Mutations in an antibody Fv against a Microbacterium DUF5655 protein

The target was a DUF5655 domain-containing protein from an unclassified Microbacterium.

Target sequence: MDQEPTVEQYLDGKSPEVVALYDRFIELAEGCGPFIYSVNKSAITIKGTRRGFAGVVPGDDHLRGYLDLTRAIGADPRIQRSAPYESRLFVNYFRVTSLDEMDDTFAQWLAEAYEVGRGAHLAGPKQR

Starting Fv (chains H: and L:, each numbered sequentially; target residues carry no prefix): VH: EVQLQQSGAELVKAGASVKLSCPASGLTITGRYMHWVKQRPEQGLEWIGRISADSGNTKFDPKFQGKATITADTSSNTAYLQLSSLTSEDTAVYYCARGGTYYPYYWGQGTTLTVSS VL: DIQMTQSSSSFSVSLGDRVTITCKATEDLSKLLAWYQQKPGSAPRLLISGASFLQTGVPSRFSGSGSGKDYTLSITSLQTEDVATYYCQQARKEPPTFGGGTKLEIK

Structure prediction before any mutation:
């Protein structure tokens, strides 16, 4: 039986600095409201009441991940790329190496993603 | 809102064991760690250990190995601290807290344990 | 274990004062340090994580700074509700350890 990985397995062997990046990310996510974990081989993903909205993968010296928004995040050194995703969303890939990078702007991005997790993007008019 | 509603004060004889409970509401105990911290007036705050409710894995300050056992029950959303072979040194307030890997940030109100001879 | 020292166990302060509380570690923390406020009869409350990141709902008169082994918590324009004991806690190595606390008392 294939077992999905655990958060502990993702963090195993990671430096305290990387663990702190992960913990900060989750603190910001918890500030948005309730969510559940869906940990798989691709990422530690988090899901709102309607769908997943973000995921993270701890690296050796960084935290990388993605945020599902209704827009592409503009130029910012923390954003590696953005791509259309499903009919109404963009996946925005990020990489951070310090706690300072998870600032109020990052928290706003995560709050936007959380609203996608609640399905807020489905309430608006469809683009034709 | 997050609440950690710790069990009430305990008066227990030296040599006995006690099990303190920390039911959580507003957040599930899974996904993060549940920590236990001891506080005595002149000794300050001492981290006892933590549990991951997802895996059941625990970590302890070596000073509490053999003294403390930490468990969690995800079905009741409750963490527990059991203290064995109680002595007067165990008289303290015990806090549970939900937090990240290395520090707690949502704290319960504390449970006062008094160990009588 | 990393030992945490708060050199002053108490300060006498006046309302409106700027108050600075210090915390020293035996090892480099890489800013992995938290500050807690504890009022009598209550649990500690997390004020600051990561040396400088103010928690939601904490007044902006609180700030944290520092690096390496030396950290400070500052309160500008002290208010009556700030009378409490303040603890630092290192989050760099297991076991996490606390400073001995610094109690603020009104003159």
């Amino acid at each position: 039986m294939d077992q999905e990985p655990t958060v502990e397995q993702y963090l195993d062997g990671k430096s305290p600095e990387v663990v702190a990046l992960y913990d900060r990310f989750i603190e910001l996510a918890e500030g948005c409201g309730p969510f559940i974990y869906s940990v798989n081989k691709s990422a530690i993903t988090i899901k709102g009441t309607r769908r997943g909205f973000a995921g993270v993968v701890p690296g050796d010296d960084h935290l990388r991940g993605y945020l599902d928004l209704t827009r592409a995040i503009g130029a910012d050194p923390r954003i590696q790329r953005s791509a259309p995703y499903e009919s109404r969303l963009f996946v925005n890939y990020f990489r951070v190496t310090s706690l300072d990078e998870m600032d109020d702007t990052f928290a706003q991005w995560l709050a936007e993603a959380y609203e996608v997790g609640r399905g807020a993007h489905l309430a608006g008019p469809k683009q034709r | 809102e997050v609440q950690l509603q710790q069990s009430g004060a305990e008066l227990v004889k030296a040599g006995a064991s006690v099990k303190l409970s920390c039911p959580a509401s507003g957040l599930t105990i899974t996904g993060r760690y549940m920590h236990w911290v001891k506080q005595r007036p002149e000794q300050g705050l001492e981290w006892i250990g933590r549990i991951s409710a997802d895996s059941g894995n625990t970590k302890f300050d070596p000073k509490f190995q053999g003294k403390a056992t930490i468990t969690a029950d995800t079905s009741s959303n409750t963490a527990y601290l059991q203290l064995s072979s109680l002595t007067s040194e165990d008289t303290a307030v015990y806090y549970c807290a939900r937090g990240g890997t290395y520090y707690p940030y949502y704290w319960g109100q504390g449970t006062t344990l008094t160990v009588s001879s | 274990d990393i030992q945490m020292t708060q050199s002053s166990s108490s300060f006498s302060v006046s309302l409106g004062d700027r108050v600075t509380i210090t915390c020293k570690a035996t090892e480099d923390l890489s800013k992995l340090l938290a500050w807690y406020q504890q009022k009598p009869g209550s649990a500690p409350r997390l004020l600051i994580s990561g040396a400088s990141f103010l928690q939601t709902g904490v007044p902006s008169r609180f700030s944290g700074s520092g690096s390496g082994k030396d950290y400070t918590l500052s309160i500008t324009s002290l208010q009556t509700e700030d009378v409490a004991t303040y603890y630092c806690q290192q989050a760099r190595k297991e076991p996490p350890t606390f400073g001995g606390g610094t109690k603020l008392e009104i003159k």

All structures and outcomes were predicted rather than measured, and real binding may differ.

1. H:p.Ser52Asn/H:p.Tyr105Lys/L:p.Phe53Arg greatly underperformed the starting parent in silico. In CDR-L2, L:Phe53 had rested against Arg24, Leu99 and Asp100. Arginine paired with Asp100 but brought its positive charge close to Arg24, a plausible liability. H:Lys105 added a salt bridge to Glu27, while H:Asn52 kept serine's hydrogen bond to Glu8 without its packing. The H:Arg32 salt bridge moved from Asp23 to Glu30, and H:Gly31 lost its backbone bond to Tyr37.

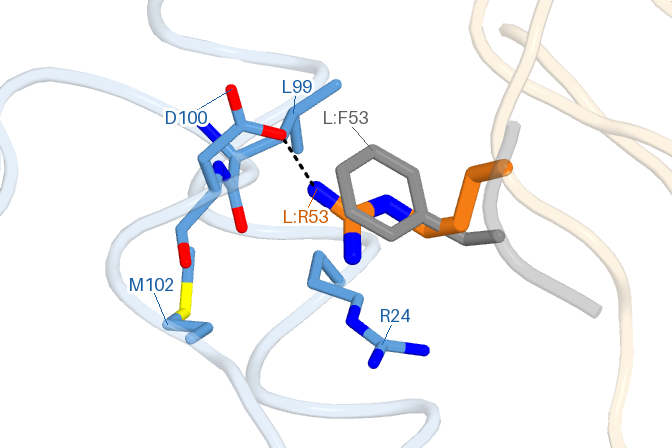
L:p.Phe53Arg near Arg24, Leu99 and Asp100, with the old side chain gray, the new one orange and target residues blue. In every panel, a dashed line is a polar contact in that particular model; some don't hold up in repeat predictions, and the text doesn't count them.

2. H:p.Gly31Leu/L:p.Arg92Ala was predicted to be harmless. In CDR-H1, leucine kept the backbone bond to Tyr37 and added packing against Phe35 and Tyr37. In CDR-L3, alanine gave up arginine's salt bridge to Glu17 and most of its contact with Pro16. Gain and loss may have cancelled, or both may have mattered little. The parent was retained.

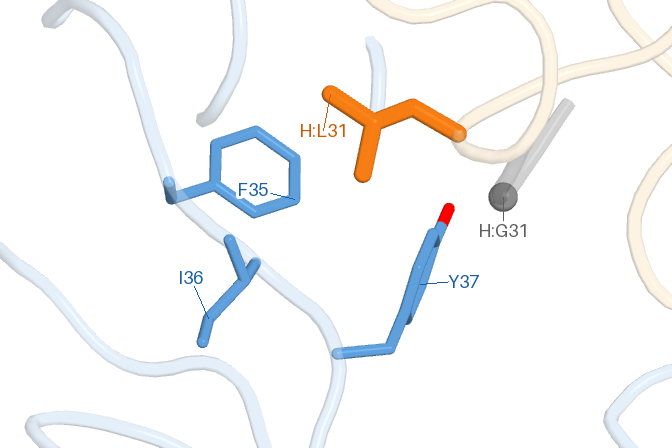
H:p.Gly31Leu beside Phe35, Ile36 and Tyr37.

3. H:p.Ser52Asn/L:p.Arg92Met/L:p.Pro95Ser left predicted binding about level, and the parent stayed. Methionine preserved packing on Pro16 but could not pair with Glu17, again suggesting that this salt bridge was dispensable. H:Asn52 still hydrogen-bonded to Glu8, and neither residue at L:95 touched the target consistently. Asparagine's tolerance here made it an unlikely sole cause of the first candidate's decline.

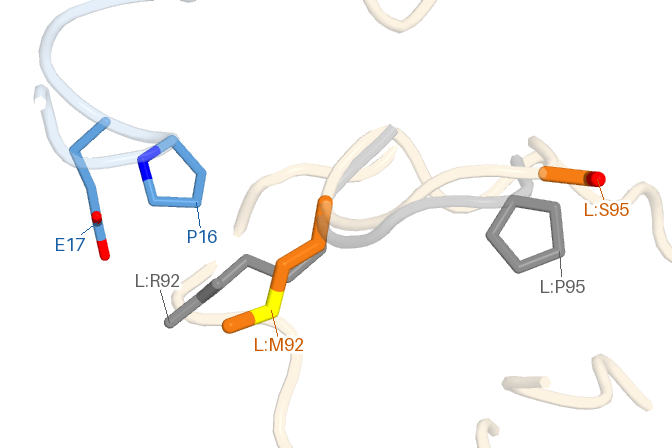
L:p.Arg92Met/L:p.Pro95Ser with Pro16 and Glu17.

4. H:p.Thr30Asn/L:p.Phe53Asp gave a poorer predicted binder, which was set aside. H:30 only grazed Tyr37 with either side chain. The short, charged L:Asp53 hardly reached Leu99 and lost the ring's contacts with Arg24 and Asp100. Charges of both signs at L:53 had now accompanied a decline, suggesting a need for nonpolar bulk, although neither was tested alone.

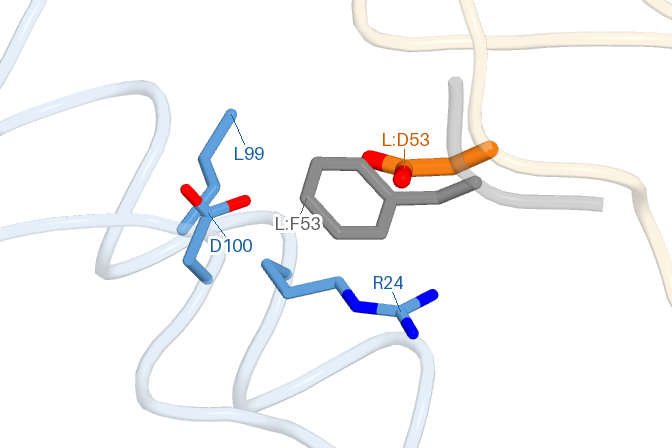
L:p.Phe53Asp with Arg24, Leu99 and Asp100.

5. H:p.Arg32Tyr/H:p.Tyr33Phe/H:p.Tyr102Leu performed much like the parent in silico and was not adopted. H:Arg32 had paired with Asp23 and lain against Ile26; tyrosine instead hydrogen-bonded to Glu30 and leaned on Tyr37. H:Phe33 nestled against Val7, Glu8 and Leu11, where tyrosine had only brushed Glu8. In CDR-H3, H:Leu102 left Pro16, kept Val19 and reached Ala20 and Asp23. The new contacts may have compensated for the lost salt bridge.

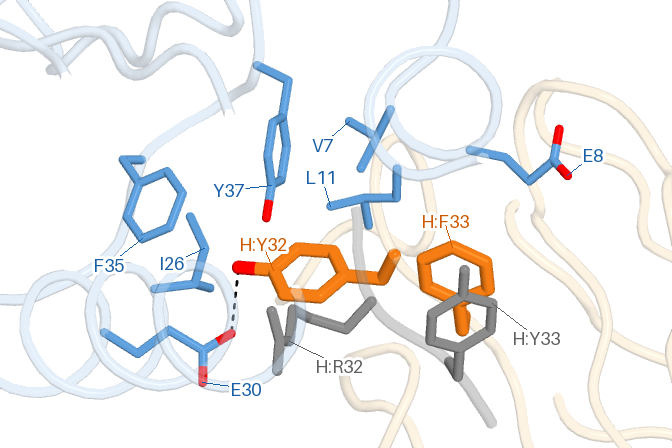
H:p.Arg32Tyr/H:p.Tyr33Phe among Val7, Glu8, Leu11, Ile26, Glu30 and Tyr37.

6. H:p.Ser55Thr/H:p.Gly100Ser was predicted to diminish binding and was dropped. Both original residues had made only glancing contact. In CDR-H2, H:Thr55 now touched Thr6 and hydrogen-bonded to Glu8, while in CDR-H3, H:Ser100 bonded to Asp23. These gains did not explain the result. One possibility was that the loop needed glycine's backbone freedom.

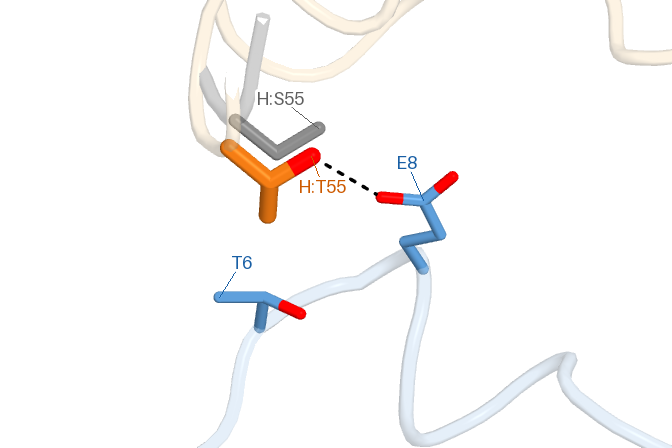
H:p.Ser55Thr next to Thr6 and Glu8.

7. H:p.Asn57Val/L:p.Arg92Lys outperformed the parent in silico and replaced it. Lysine reproduced arginine's packing on Pro16 and its salt bridge to Glu17. Neither asparagine nor valine at H:57, in CDR-H2, engaged the target steadily. H:Tyr33 gained a hydrogen bond to Glu8, but that had also appeared in candidates 2 and 3 without a net benefit, so the contacts left the improvement unexplained.

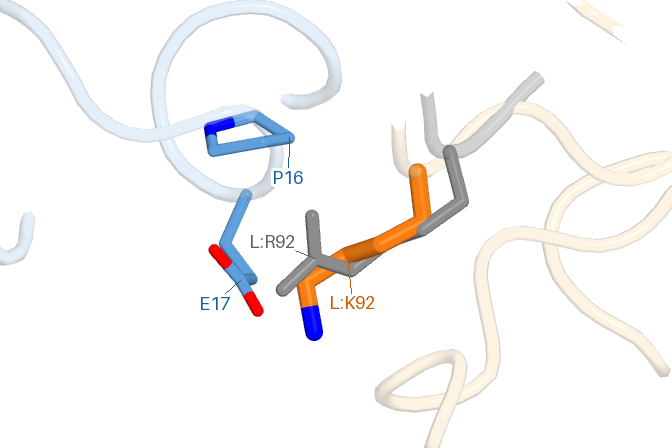
L:p.Arg92Lys alongside Pro16 and Glu17.

8. H:p.Thr30Ala/H:p.Gly31Asn made no appreciable difference to predicted binding, so the parent was kept. H:30 had no stable contact before or after. H:Asn31 exchanged glycine's backbone bond to Tyr37 for packing on Val7 and Tyr37, apparently an even trade. H:Ser52 meanwhile lost its hydrogen bond to Glu8, and H:Arg32 gained a salt bridge to Glu30 while shedding some packing.

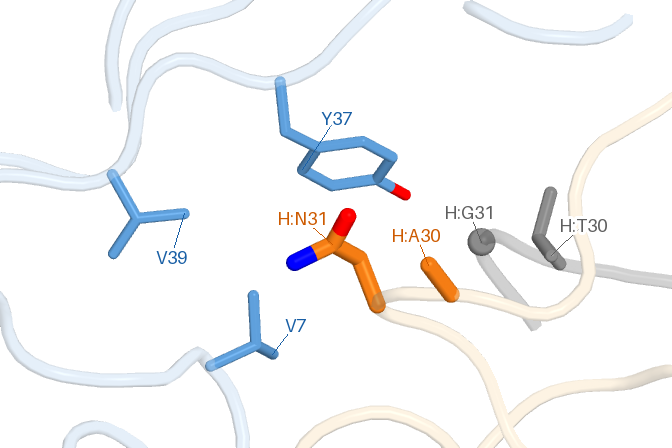
H:p.Thr30Ala/H:p.Gly31Asn near Val7, Tyr37 and Val39.

9. H:p.Gly31Asn/H:p.Gly100Pro was expected to be a weaker binder and was discarded. H:Asn31 again rested on Tyr37 in place of the backbone bond. Proline pressed against Asp23, which glycine had scarcely met, and H:Arg32 lost its packing there. Since H:Asn31 had just been tolerated, proline was the likelier cause. As with serine, a side chain at H:100 may have crowded Asp23 or constrained the loop.

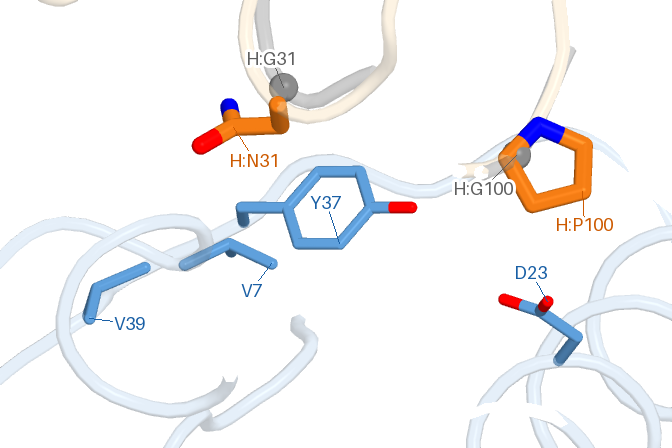
H:p.Gly31Asn/H:p.Gly100Pro with Val7, Asp23, Tyr37 and Val39, the old binder overlaid on the new pose.

10. H:p.Tyr105Arg/L:p.Lys92Arg was predicted to be neutral, leaving the parent in place. H:Tyr105 had lain against Glu27, whereas arginine only skimmed Glu27 and Glu30, forming no salt bridge despite its complementary charge. L:Arg92 made the same contacts as lysine. Tolerance of this reversal hinted that H:Val57 had contributed to candidate 7's gain, though the accompanying mutation left that uncertain.

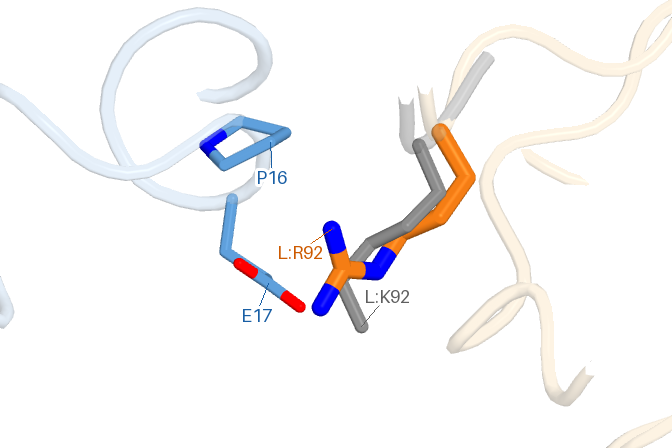
L:p.Lys92Arg beside Pro16 and Glu17.

11. H:p.Tyr33Glu/L:p.Ser30Glu was predicted to be very harmful and was rejected. H:Tyr33 had hydrogen-bonded to Glu8, and L:Ser30, in CDR-L1, to Glu17. Each mutation replaced a hydroxyl donor with a carboxylate close to another carboxylate. Repulsion from this acidic surface was the likely explanation, although the two sites' shares could not be separated.

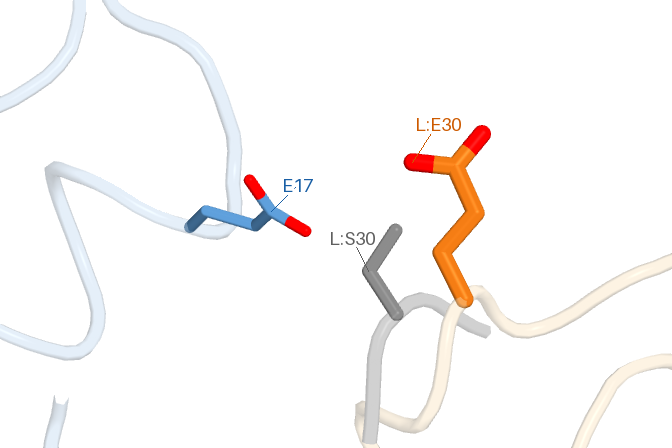
L:p.Ser30Glu next to Glu17.

12. H:p.Gly31Asn/H:p.Ser52Ala/H:p.Tyr105His gave a better predicted binder, which became the parent. H:Asn31 again swapped a backbone bond for packing on Tyr37, and H:His105 showed no persistent contact where tyrosine had met Glu27. Alanine replaced serine's hydrogen bond to Glu8 with packing, and H:Tyr33 also lost its bond to Glu8. However, H:Asp54 and H:Ser55 settled against Thr6, and H:Val57 against Glu8. A closer fit of CDR-H2 may have outweighed the lost bonds, but no single mutation could be credited.

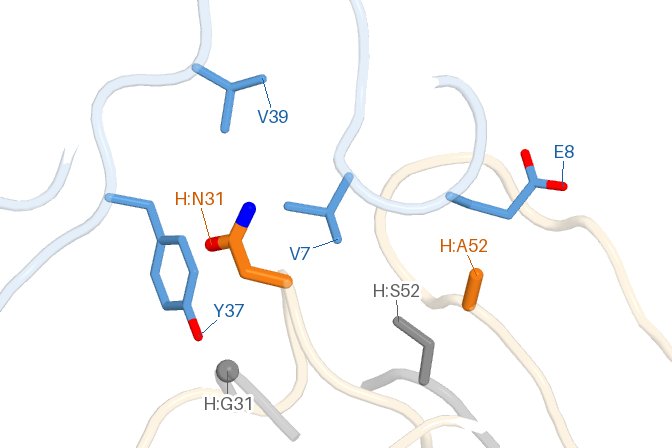
H:p.Gly31Asn/H:p.Ser52Ala with Val7, Glu8, Tyr37 and Val39.

13. H:p.Thr101Tyr/L:p.Glu94Leu was predicted to boost binding and was carried forward. In CDR-H3, tyrosine kept threonine's contact with Val19 and backbone bond to Asp23, and its larger ring extended to Leu11. H:Tyr33 regained its bond to Glu8. Covering more hydrophobic helix surface probably helped. L:94 had no steady contact in either form, but removing a negative charge may also have suited the acidic target.

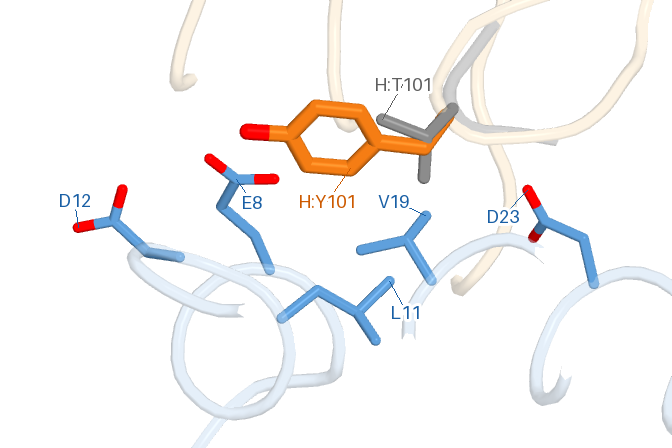
H:p.Thr101Tyr among Glu8, Leu11, Asp12, Val19 and Asp23.

14. H:p.Leu27Ile/H:p.Tyr103Arg roughly matched the parent in silico and was not kept. Leucine and isoleucine at H:27 both lay at the fringe of Glu30. In CDR-H3, arginine replaced tyrosine's hydrogen bond and packing on Glu27 with a salt bridge. The two ways of engaging this helical glutamate appeared comparable.

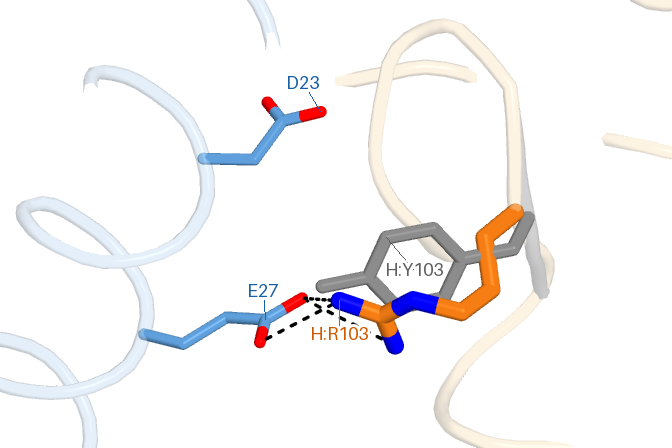
H:p.Tyr103Arg near Asp23 and Glu27.

15. H:p.Ala52Asn/H:p.Tyr101Thr/H:p.His105Trp was expected to be a much weaker binder, and the parent stood. H:Asn52 traded packing on Glu8 for a hydrogen bond. H:Thr101 added a bond to Asp23 but no longer reached Leu11, which H:Tyr33 also lost. Histidine had touched Glu27 in the parent; the bulkier H:Trp105 spread across Asp23, Ile26 and Glu27 and bonded to Glu30, while H:Arg32 lost its salt bridges to Glu27 and Glu30. Uncovering Leu11 and displacing the arginine were both plausible causes.

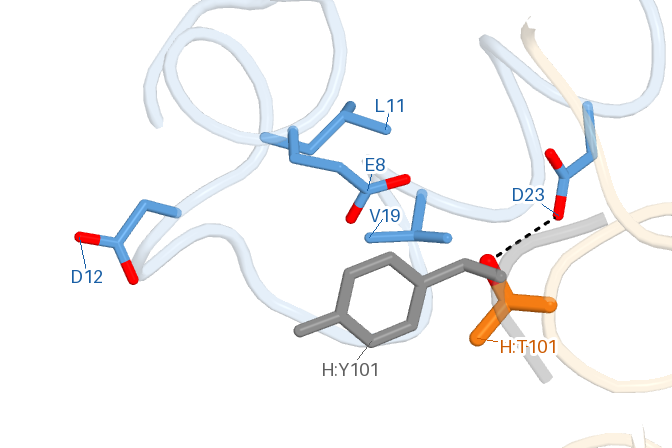
H:p.Tyr101Thr with Glu8, Leu11, Asp12, Val19 and Asp23.

Candidate 13 was the best overall and far outperformed the starting Fv in silico, with a confidently modelled interface. It carried H:p.Gly31Asn/H:p.Ser52Ala/H:p.Asn57Val/H:p.Thr101Tyr/H:p.Tyr105His/L:p.Arg92Lys/L:p.Glu94Leu.

Final sequence: VH: EVQLQQSGAELVKAGASVKLSCPASGLTITNRYMHWVKQRPEQGLEWIGRIAADSGVTKFDPKFQGKATITADTSSNTAYLQLSSLTSEDTAVYYCARGGYYYPHYWGQGTTLTVSS VL: DIQMTQSSSSFSVSLGDRVTITCKATEDLSKLLAWYQQKPGSAPRLLISGASFLQTGVPSRFSGSGSGKDYTLSITSLQTEDVATYYCQQAKKLPPTFGGGTKLEIK

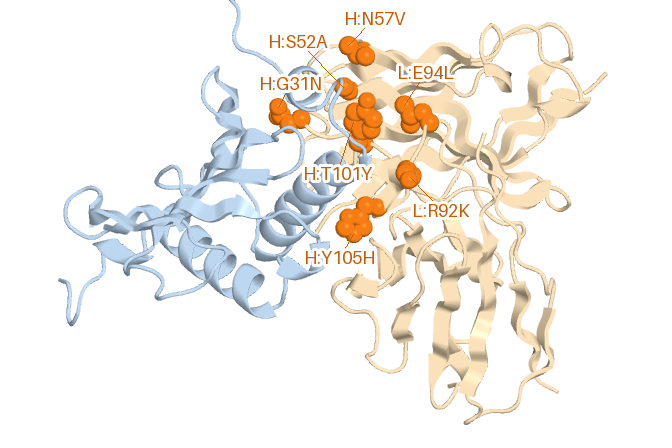
The final complex, with the target pale blue, the binder pale orange and side chains differing from the start as orange spheres.

The predictions favored a binder that covered the nonpolar patches of this largely helical site and offered donors or positive charges to its acids. Aromatic rings suited H:101 over Leu11 and Val19, H:102 over Pro16 and Val19, and L:53 against Arg24 and Leu99. H:Arg32 paired with Asp23, Glu27 and Glu30, supported by H:Arg98 at Glu30 and H:Tyr103 at Glu27. Hydroxyl groups at H:33 and L:30 met Glu8 and Glu17, while the small H:Ala52 and nonpolar H:Val57 fitted against Glu8. L:92 was permissive, and H:32, H:33, H:102 and H:103 accepted some alternatives.

With the caveat that mutations were always tested in groups, the predictions argued against acids facing Glu8 or Glu17, charge at L:53, replacement of H:Gly100 and possibly tryptophan at H:105. Extra hydrogen bonds or salt bridges were not in themselves a reliable route to stronger predicted binding.